Researcher: An asparagine on one of the target's helices lies against the CDR2 loop of this nanobody. The target is a DUF4878 domain-containing protein from Actinomycetota, and both chains are numbered sequentially, with no antibody scheme.

Target: MRRKPTALALAVALAAAFAACGESDQEQAREVAQDYVEASNEGDFEAVCELYSQQFIEELGVGDCAAFVEENSSGAESELELVDVRAREDVATADIDIVSEGGGPIRVGLRMELNDADEWEIVSLQ

Starting nanobody: QVQLQESGGGLVQAGGSLRLSCAASGSDLRKYAVGWYRQAPGKEREFVAGIRVLGGTNYADSVKGRFTISRDNAKNTVYLQMNSLKPEDTAVYYCAVQKPKGGGSLSWDPEDMDYWGQGTQVTVSS

Here is the predicted structure of the unmutated complex.
């Protein structure tokens, strides 16, 4: 009648979830930021749009996300460099330098959030 | 409706630097392409520098390499860093915004801008 290790399993599962999420989230957020930088530098604007949250795309108010990114971002005429990524809980920020011809480097921030599937998505630019 | 307020103008010697700020209220600047314009006495208002919604930048040839536009969306503010100033940079500087439509060319013509700031005087002495 005493075969249920219920209390012990619950405590272990909760502790493991908290510990694992912090470090894995930092690495996953960095990977999304790096994918953004690489896709942007390659001029693969469809790939850039796949990293955006659906809500962010809707807030842009456009029917063709890739065309909008091409016309409103640095495009292929500049070089993006990932500088830093910081994740806390379900929010992350990436600092990116944009180096282009004709001006000094510009620092842009990516704000990323975890979605319901535990995937990092870009939700705005800072 | 967005309100724009420029600051940071003043008197500076040739070769010096100034940083102009354009602070917005009433709307979120991250939705807008933001431009700096200037008007010297007896001249038409001219484009100086612009930053698009996703970080793309444009500069007038006369300021390339000396001026840098940047955006801080957390502060709802756009900056114009002006280095190596010359007497011919003397003008009233205005910020202005437009909401890009996506999928088309973005024009920096003053008549295509939706809202204007009040202006800040920059005077560069010999």
């Amino acid at each position: 009648m005493r075969r249920k290790p219920t209390a012990l399993a619950l405590a272990v599962a909760l502790a493991a979830a908290f510990a694992a999420c912090g470090e894995s989230d930092q690495e996953q957020a960095r990977e999304v930021a790096q994918d953004y930088v690489e896709a942007s530098n390659e001029g693969d604007f469809e790939a850039v749009c796949e990293l955006y949250s659906q809500q962010f795309i809707e807030e842009l108010g456009v029917g063709d996300c890739a065309a909008f990114v091409e016309e409103n971002s640095s495009g292929a005429e500049s070089e993006l460099e990932l500088v830093d990524v910081r994740a806390r809980e379900d929010v992350a920020t990436a600092d990116i330098d944009i180096v282009s011809e004709g001006g000094g480097p510009i620092r842009v921030g990516l704000r990323m959030e975890l979605n319901d599937a535990d995937e990092w998505e870009i939700v705005s630019l800072q | 409706q967005v309100q724009l307020q420029e600051s940071g103008g003043g008197l500076v010697q040739a070769g010096g630097s100034l940083r102009l700020s354009c602070a917005a209220s009433g709307s979120d600047l991250r939705k807008y392409a933001v431009g700096w314009y200037r008007q010297a006495p007896g001249k038409e208002r001219e484009f100086v520098a612009g930053i698009r919604v996703l970080g793309g930048t444009n500069y007038a040839d006369s300021v390339k390499g000396r001026f840098t536009i940047s955006r801080d969306n957390a502060k709802n503010t756009v900056y114009l860093q002006m280095n190596s100033l010359k007497p011919e940079d003397t003008a009233v500087y205005y910020c202005a915004v437009q909401k890009p439509k996506g999928g088309g060319s973005l024009s920096w013509d003053p008549e295509d801008m939706d809202y204007w700031g009040q202006g800040t005087q920059v005077t560069v002495s010999s």

Modeller: That is target N72. Binder residues 52 to 56 gather around it, while CDR3 reaches target F68 and E71. All structures and binding effects here are computed estimates, untested by experiment.

Researcher: The first trial is G102S in CDR3, where the glycine grazes target V62, F68 and E71. Is the variant a stronger or weaker binder?

Modeller: Stronger, by prediction, so S102 is kept. The serine only brushes target V62, G63 and F68, but binder V53 and G104 gain backbone hydrogen bonds to target N72, while binder G103 loses one to E71. Serine may help by restricting the loop's flexibility.

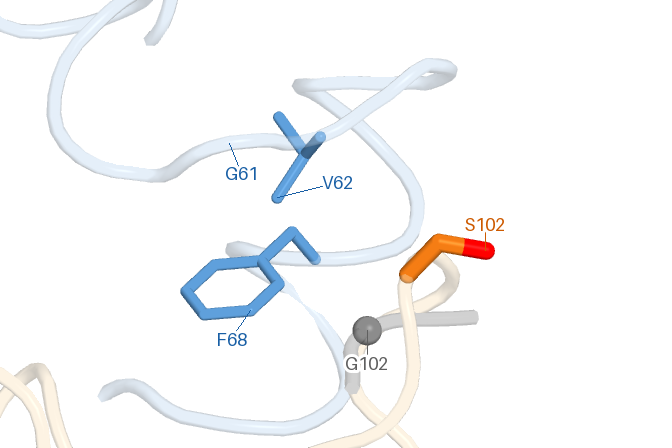
G102S near target G61, V62 and F68, with the old side chain gray, the new one orange and target residues blue. Throughout, dashed lines are the polar contacts of just the one model drawn; some don't hold up in repeat predictions, and the text doesn't count them.

Researcher: True or false: S102K, replacing that lightly touching serine, weakens binding.

Modeller: False; predicted binding barely shifts. Lysine skims the same residues and finds no acidic partner, so its charge probably goes unused. Serine stays.

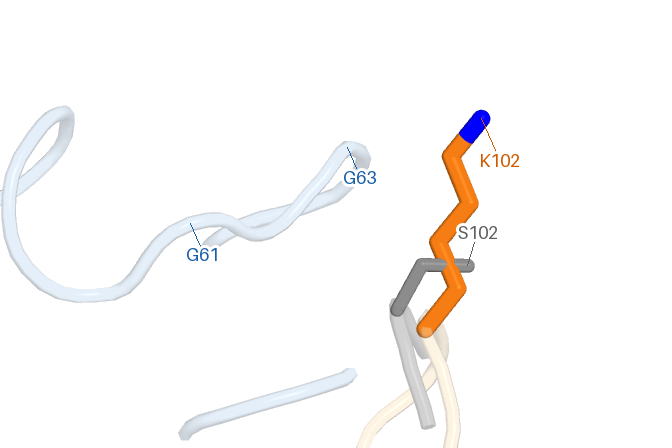
S102K beside target G61 and G63.

Researcher: Binder R52 in CDR2 hydrogen-bonds to the backbone of target E71, rests against E71 and N72, and forms a salt bridge with E77. Does R52T make the nanobody stick better?

Modeller: No, predicted binding is much worse, and the complex cannot be placed reliably. Threonine is short and neutral, so it likely cannot replace arginine's reach across this acidic patch.

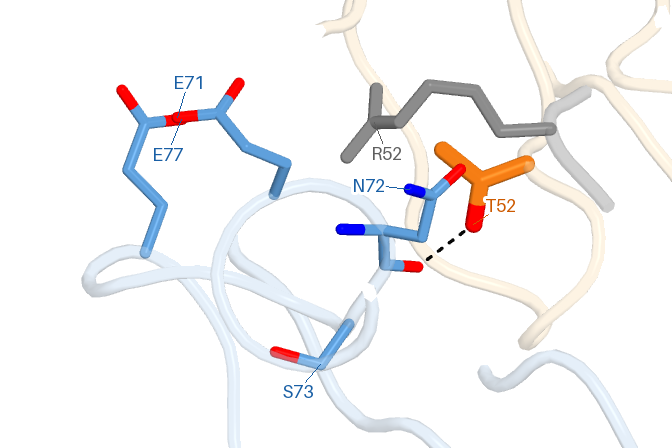
R52T with target E71, N72, S73 and E77.

Researcher: Suppose S102K comes with P110A, also in CDR3. The serine touches the target lightly and the proline has no lasting contact. Would this be a poorer binder?

Modeller: No, it is modelled as about as good as before. K102 just grazes target V62 and A110 stays clear, which suggests neither has much to grip. The pair is not kept.

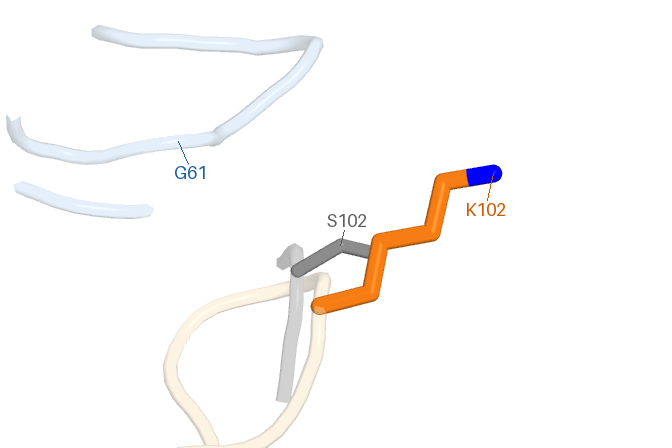
S102K near target G61.

Researcher: Binder R30 in CDR1 only skims target S124. Is R30Y a downgrade from the best design so far?

Modeller: No, essentially a lateral move in the predictions. Tyrosine lies against target F56, S124 and L125 and hydrogen-bonds to E59. But the nanobody shifts, losing hydrogen bonds from binder V53 to target N72 and from binder N73 to target L125. Gains and losses may cancel, and R30 stays.

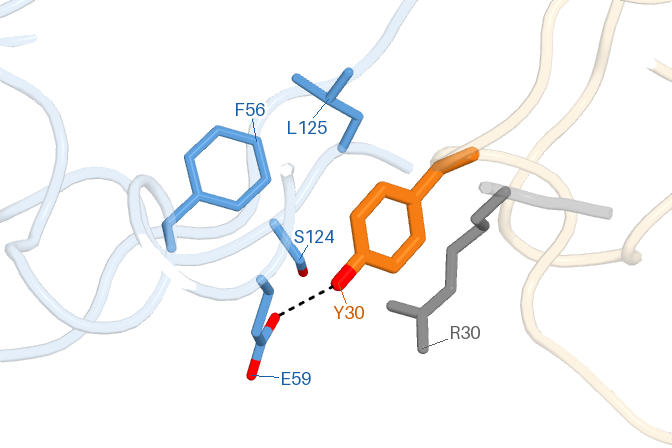
R30Y among target F56, E59, S124 and L125.

Researcher: Binder T57 in CDR2 makes glancing contact with target E77. Is T57I stronger or weaker?

Modeller: Weaker, as predicted. Isoleucine meets target I106, a reasonable hydrophobic pairing, but binder T68 loses its own contact there, and the V53 bond to target N72 goes. In this setting the new contact apparently fails to repay what it displaces.

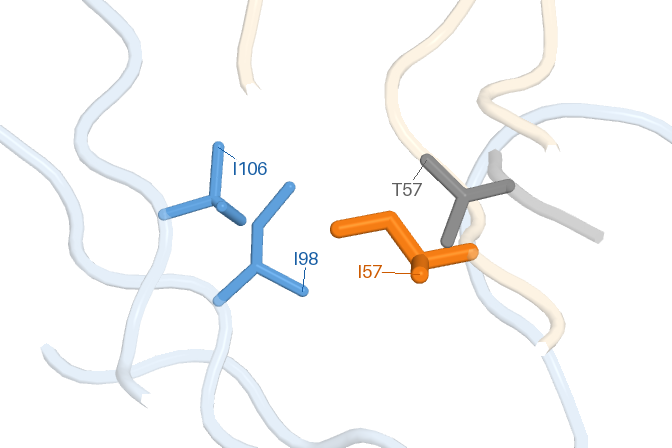
T57I with target I98 and I106.

Researcher: Now G55F together with T57I. Binder G55 shares a backbone hydrogen bond with target N72, and T57 brushes target E77. True or false: the pair weakens binding.

Modeller: False, predicted binding becomes stronger, and both mutations are carried forward. F55 gives up that bond and settles against target I98, V108 and L125, while I57 meets I106. The ring covers hydrophobic strand residues that glycine cannot reach. Since T57I alone is unfavorable, F55 probably makes the difference, though the two may depend on each other.

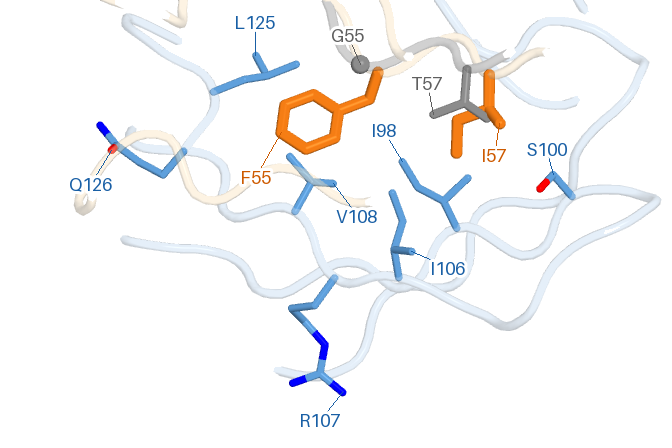
G55F and T57I with target I98, S100, I106, R107, V108, L125 and Q126.

Researcher: Next door, binder G56 bonds backbone to backbone with target N72. Does G56N improve binding?

Modeller: No, the predicted binding is far worse, with no dependable arrangement of the two proteins. A side chain may crowd the end of the target helix, or the loop may need a bend that glycine makes most easily.

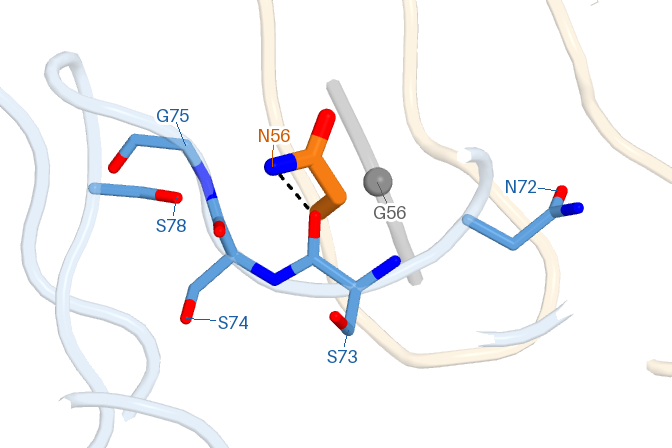
G56N with target N72, S73, S74, G75 and S78.

Researcher: Binder P100 in CDR3 rests on target F68. Suppose P100E is present. Would the nanobody be a poorer binder?

Modeller: Yes, a poorer one in the model. Glutamate still touches F68, but binder L54 loses contact with target S73, and binder Y59 with target G102. A rigid, nonpolar proline likely suits the aromatic ring better than a flexible acid does, especially on an already acidic target.

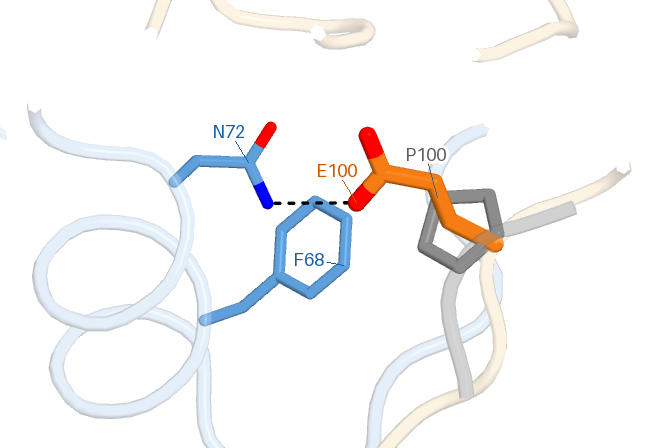
P100E with target F68 and N72.

Researcher: Binder L106 in CDR3 makes a backbone hydrogen bond to target E71. Should L106F count as a downgrade?

Modeller: Yes, a large predicted downgrade. The bond survives, the ring leans on E71, and binder K64 gains a salt bridge with target E77. However, binder Y59 and T68 lose their hold on target G103 and G104. Changing this leucine may alter how the whole nanobody sits.

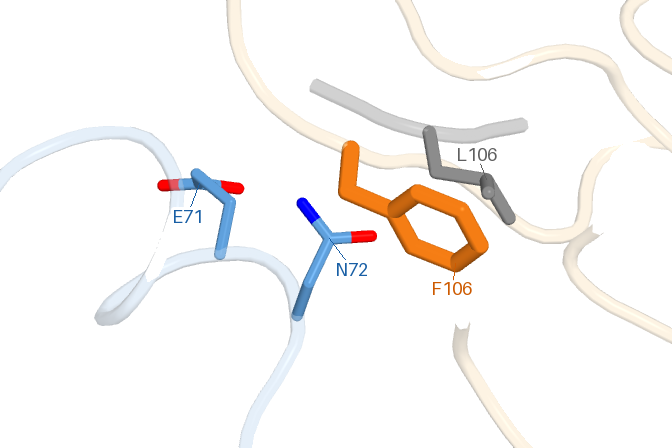
L106F with target E71 and N72.

Researcher: Take R30K with L54V. Binder R30 grazes target S124, L125 and Q126. Binder L54, in CDR2, nestles against target F68, V69, N72 and S73, with a backbone bond to N72. Stronger or weaker?

Modeller: Much weaker, by prediction. K30 has no stable contact, and V54 touches only target N72 and L125. The nanobody moves, and binder R52 and G56 lose their bonds to the helix. Valine may be too short to reach target F68 and V69, but the mutations' effects cannot be separated.

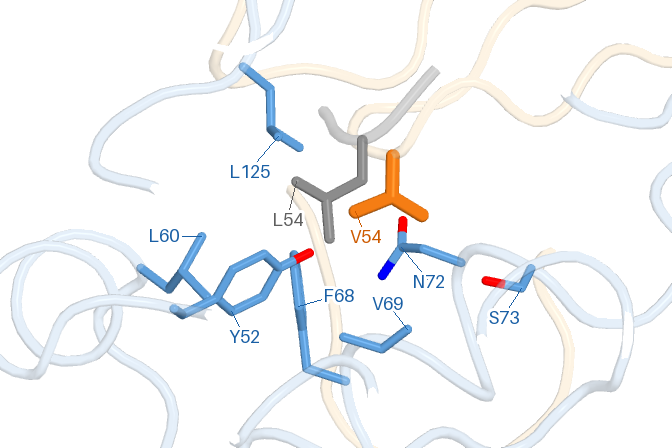
L54V with target Y52, L60, F68, V69, N72, S73 and L125.

Researcher: Consider P100T with L106K, where the proline lies on target F68 and the leucine's backbone bonds to target E71. True or false: binding weakens.

Modeller: True, it is predicted to be far weaker. T100 still meets F68, while K106 lies against E71 without the hydrogen bond or a salt bridge. Binder I57 leaves target I106 for I98, and binder T68 loses its bond to target G104. Either mutation could be responsible; both original residues may help shape CDR3.

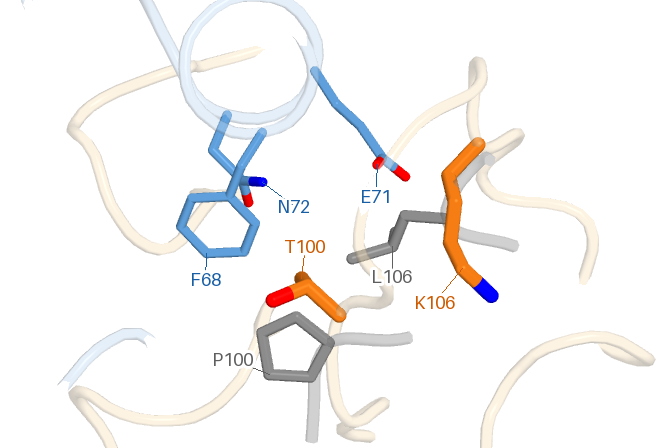
L106K and P100T with target F68, E71 and N72.

Researcher: Binder S105 in CDR3 just brushes target E71. Does S105Y make it stick better?

Modeller: No, computed binding stays roughly where it was. Tyrosine also only grazes E71, so the ring seems to find nothing to cover. Binder G104 gains a bond to target N72, while some contacts with the target's glycine loop, G102 to G104, lapse. Serine stays.

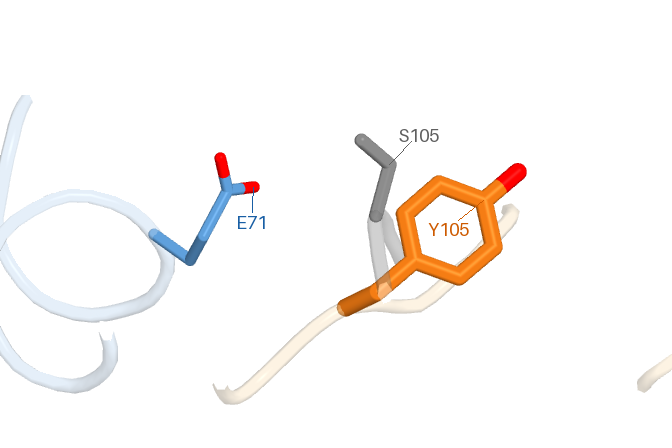
S105Y beside target E71.

Researcher: Binder F55 sits on target I98, V108 and L125. Suppose it is mutated, F55L. Would binding be poorer?

Modeller: Yes, far poorer in the model. Leucine keeps V108 and L125 and restores the backbone bond to target N72, but misses I98. Binder Y59 and K64 also let go of the glycine loop. Hydrophobicity alone seems insufficient: this patch appears to need the ring's breadth.

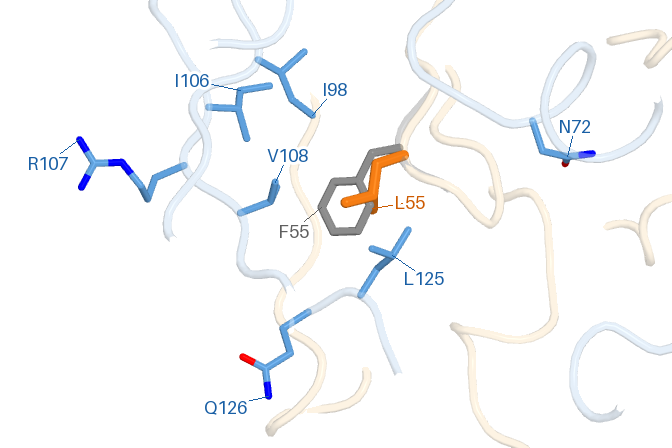
F55L with target N72, I98, I106, R107, V108, L125 and Q126.

Researcher: Binder G104 in CDR3 lightly touches target E71. Is G104S a downgrade?

Modeller: No, a sideways move by prediction. The serine makes no persistent contact and probably faces solvent. Glycine is retained.

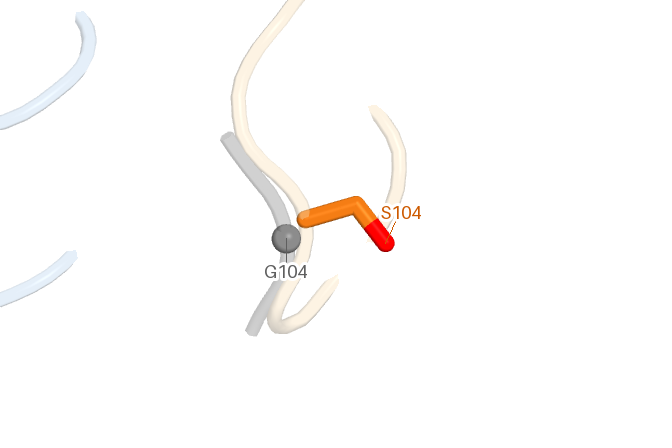
G104S, with no target residue close enough to be drawn.

Researcher: Now L54W with Y59H, both in CDR2. The leucine contacts target F68, V69, N72 and S73, and the tyrosine lies on target G102 and G103. Is this stronger or weaker than the best design so far?

Modeller: It is expected to be far weaker, and no trustworthy binding position emerges. Tryptophan may overfill the space beside the helix, or histidine may cover the glycine loop poorly. The pairing leaves the cause open.

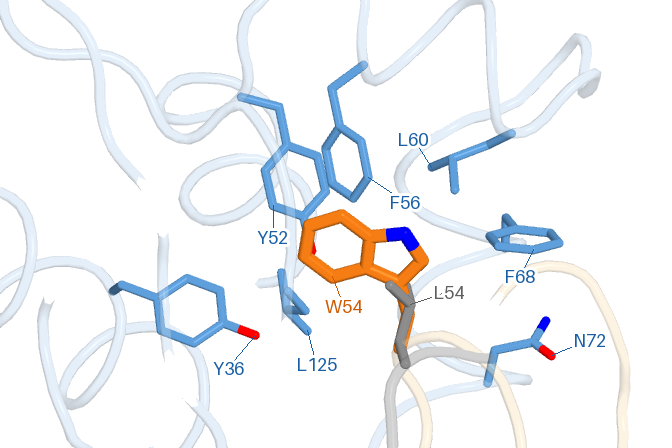
L54W laid onto the earlier design's pose, with target Y36, Y52, F56, L60, F68, N72 and L125.

Researcher: L54F replaces that same leucine, with its helix contacts and backbone bond to target N72. True or false: it weakens binding.

Modeller: False, the prediction is stronger binding, and F54 is kept. It contacts target F68, V69, N72 and L125, bridging helix and strand. Binder I51 now meets target I98, and binder R52 moves its hydrogen bond from target E71 to N72. The backbone bonds from binder positions 54 and 56 to N72 disappear, so a fuller hydrophobic fit probably outweighs them.

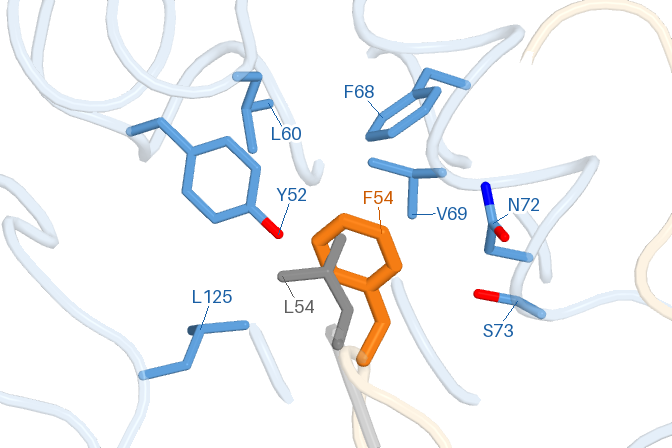
L54F with target Y52, L60, F68, V69, N72, S73 and L125.

Researcher: Binder I57 now lies against target I98 and I106, and its backbone bonds to target E77 and S78. Does restoring threonine, I57T, improve binding?

Modeller: No, it makes predicted binding much worse. Threonine barely reaches I106 and loses those bonds, and binder I51 comes off target I98. Isoleucine's value evidently depends on context: unhelpful in the earlier loop, it seems to complete a hydrophobic cluster alongside F54 and F55.

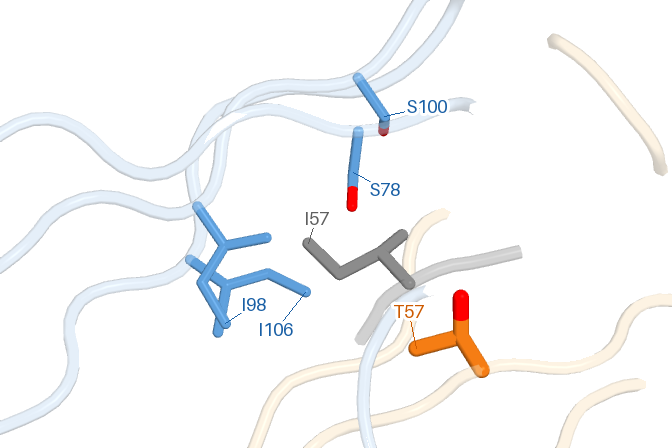
I57T with target S78, I98, S100 and I106.

Researcher: Which design is best overall?

Modeller: The one carrying L54F, G55F, T57I and G102S. It is predicted to bind far better than the start, with a confidently modelled interface.

Final nanobody: QVQLQESGGGLVQAGGSLRLSCAASGSDLRKYAVGWYRQAPGKEREFVAGIRVFFGINYADSVKGRFTISRDNAKNTVYLQMNSLKPEDTAVYYCAVQKPKSGGSLSWDPEDMDYWGQGTQVTVSS

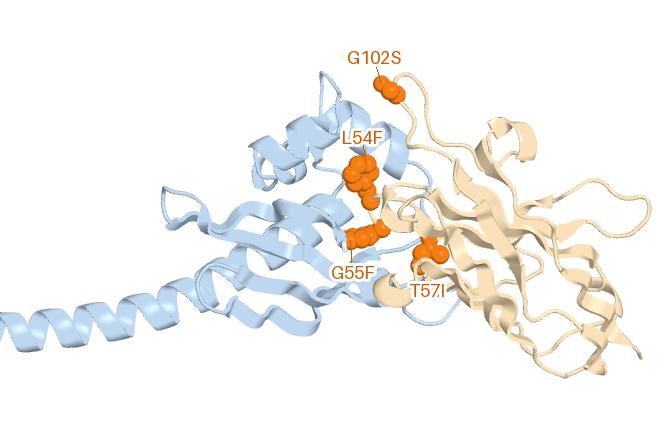
The whole final complex, with the target pale blue, the binder pale orange and side chains that differ from the start as orange spheres.

Researcher: What does this target want from a binder?

Modeller: The predictions favor a hydrophobic CDR2 that spans helix and strands. Phenylalanine at binder position 54 covers target F68, V69 and L125. Another at 55 reaches target Y36, L80, I98, V108, L110 and L125. With those in place, isoleucine suits 57, joining binder I51 against target I98 and I106.

Around that core, they favor arginine at 52 for bonding to the target backbone near N72, glycine at 56, proline at 100 against target F68, and leucine at 106 beside target E71. Serine or lysine serves at 102, and the mutations tried at 104 and 105 change little.

They disfavor shrinking binder residues 52, 55 or 57 in the settings tried, asparagine at 56, an acid at 100 and phenylalanine at 106. Valine and tryptophan at 54 also look risky, though each appears only alongside another mutation.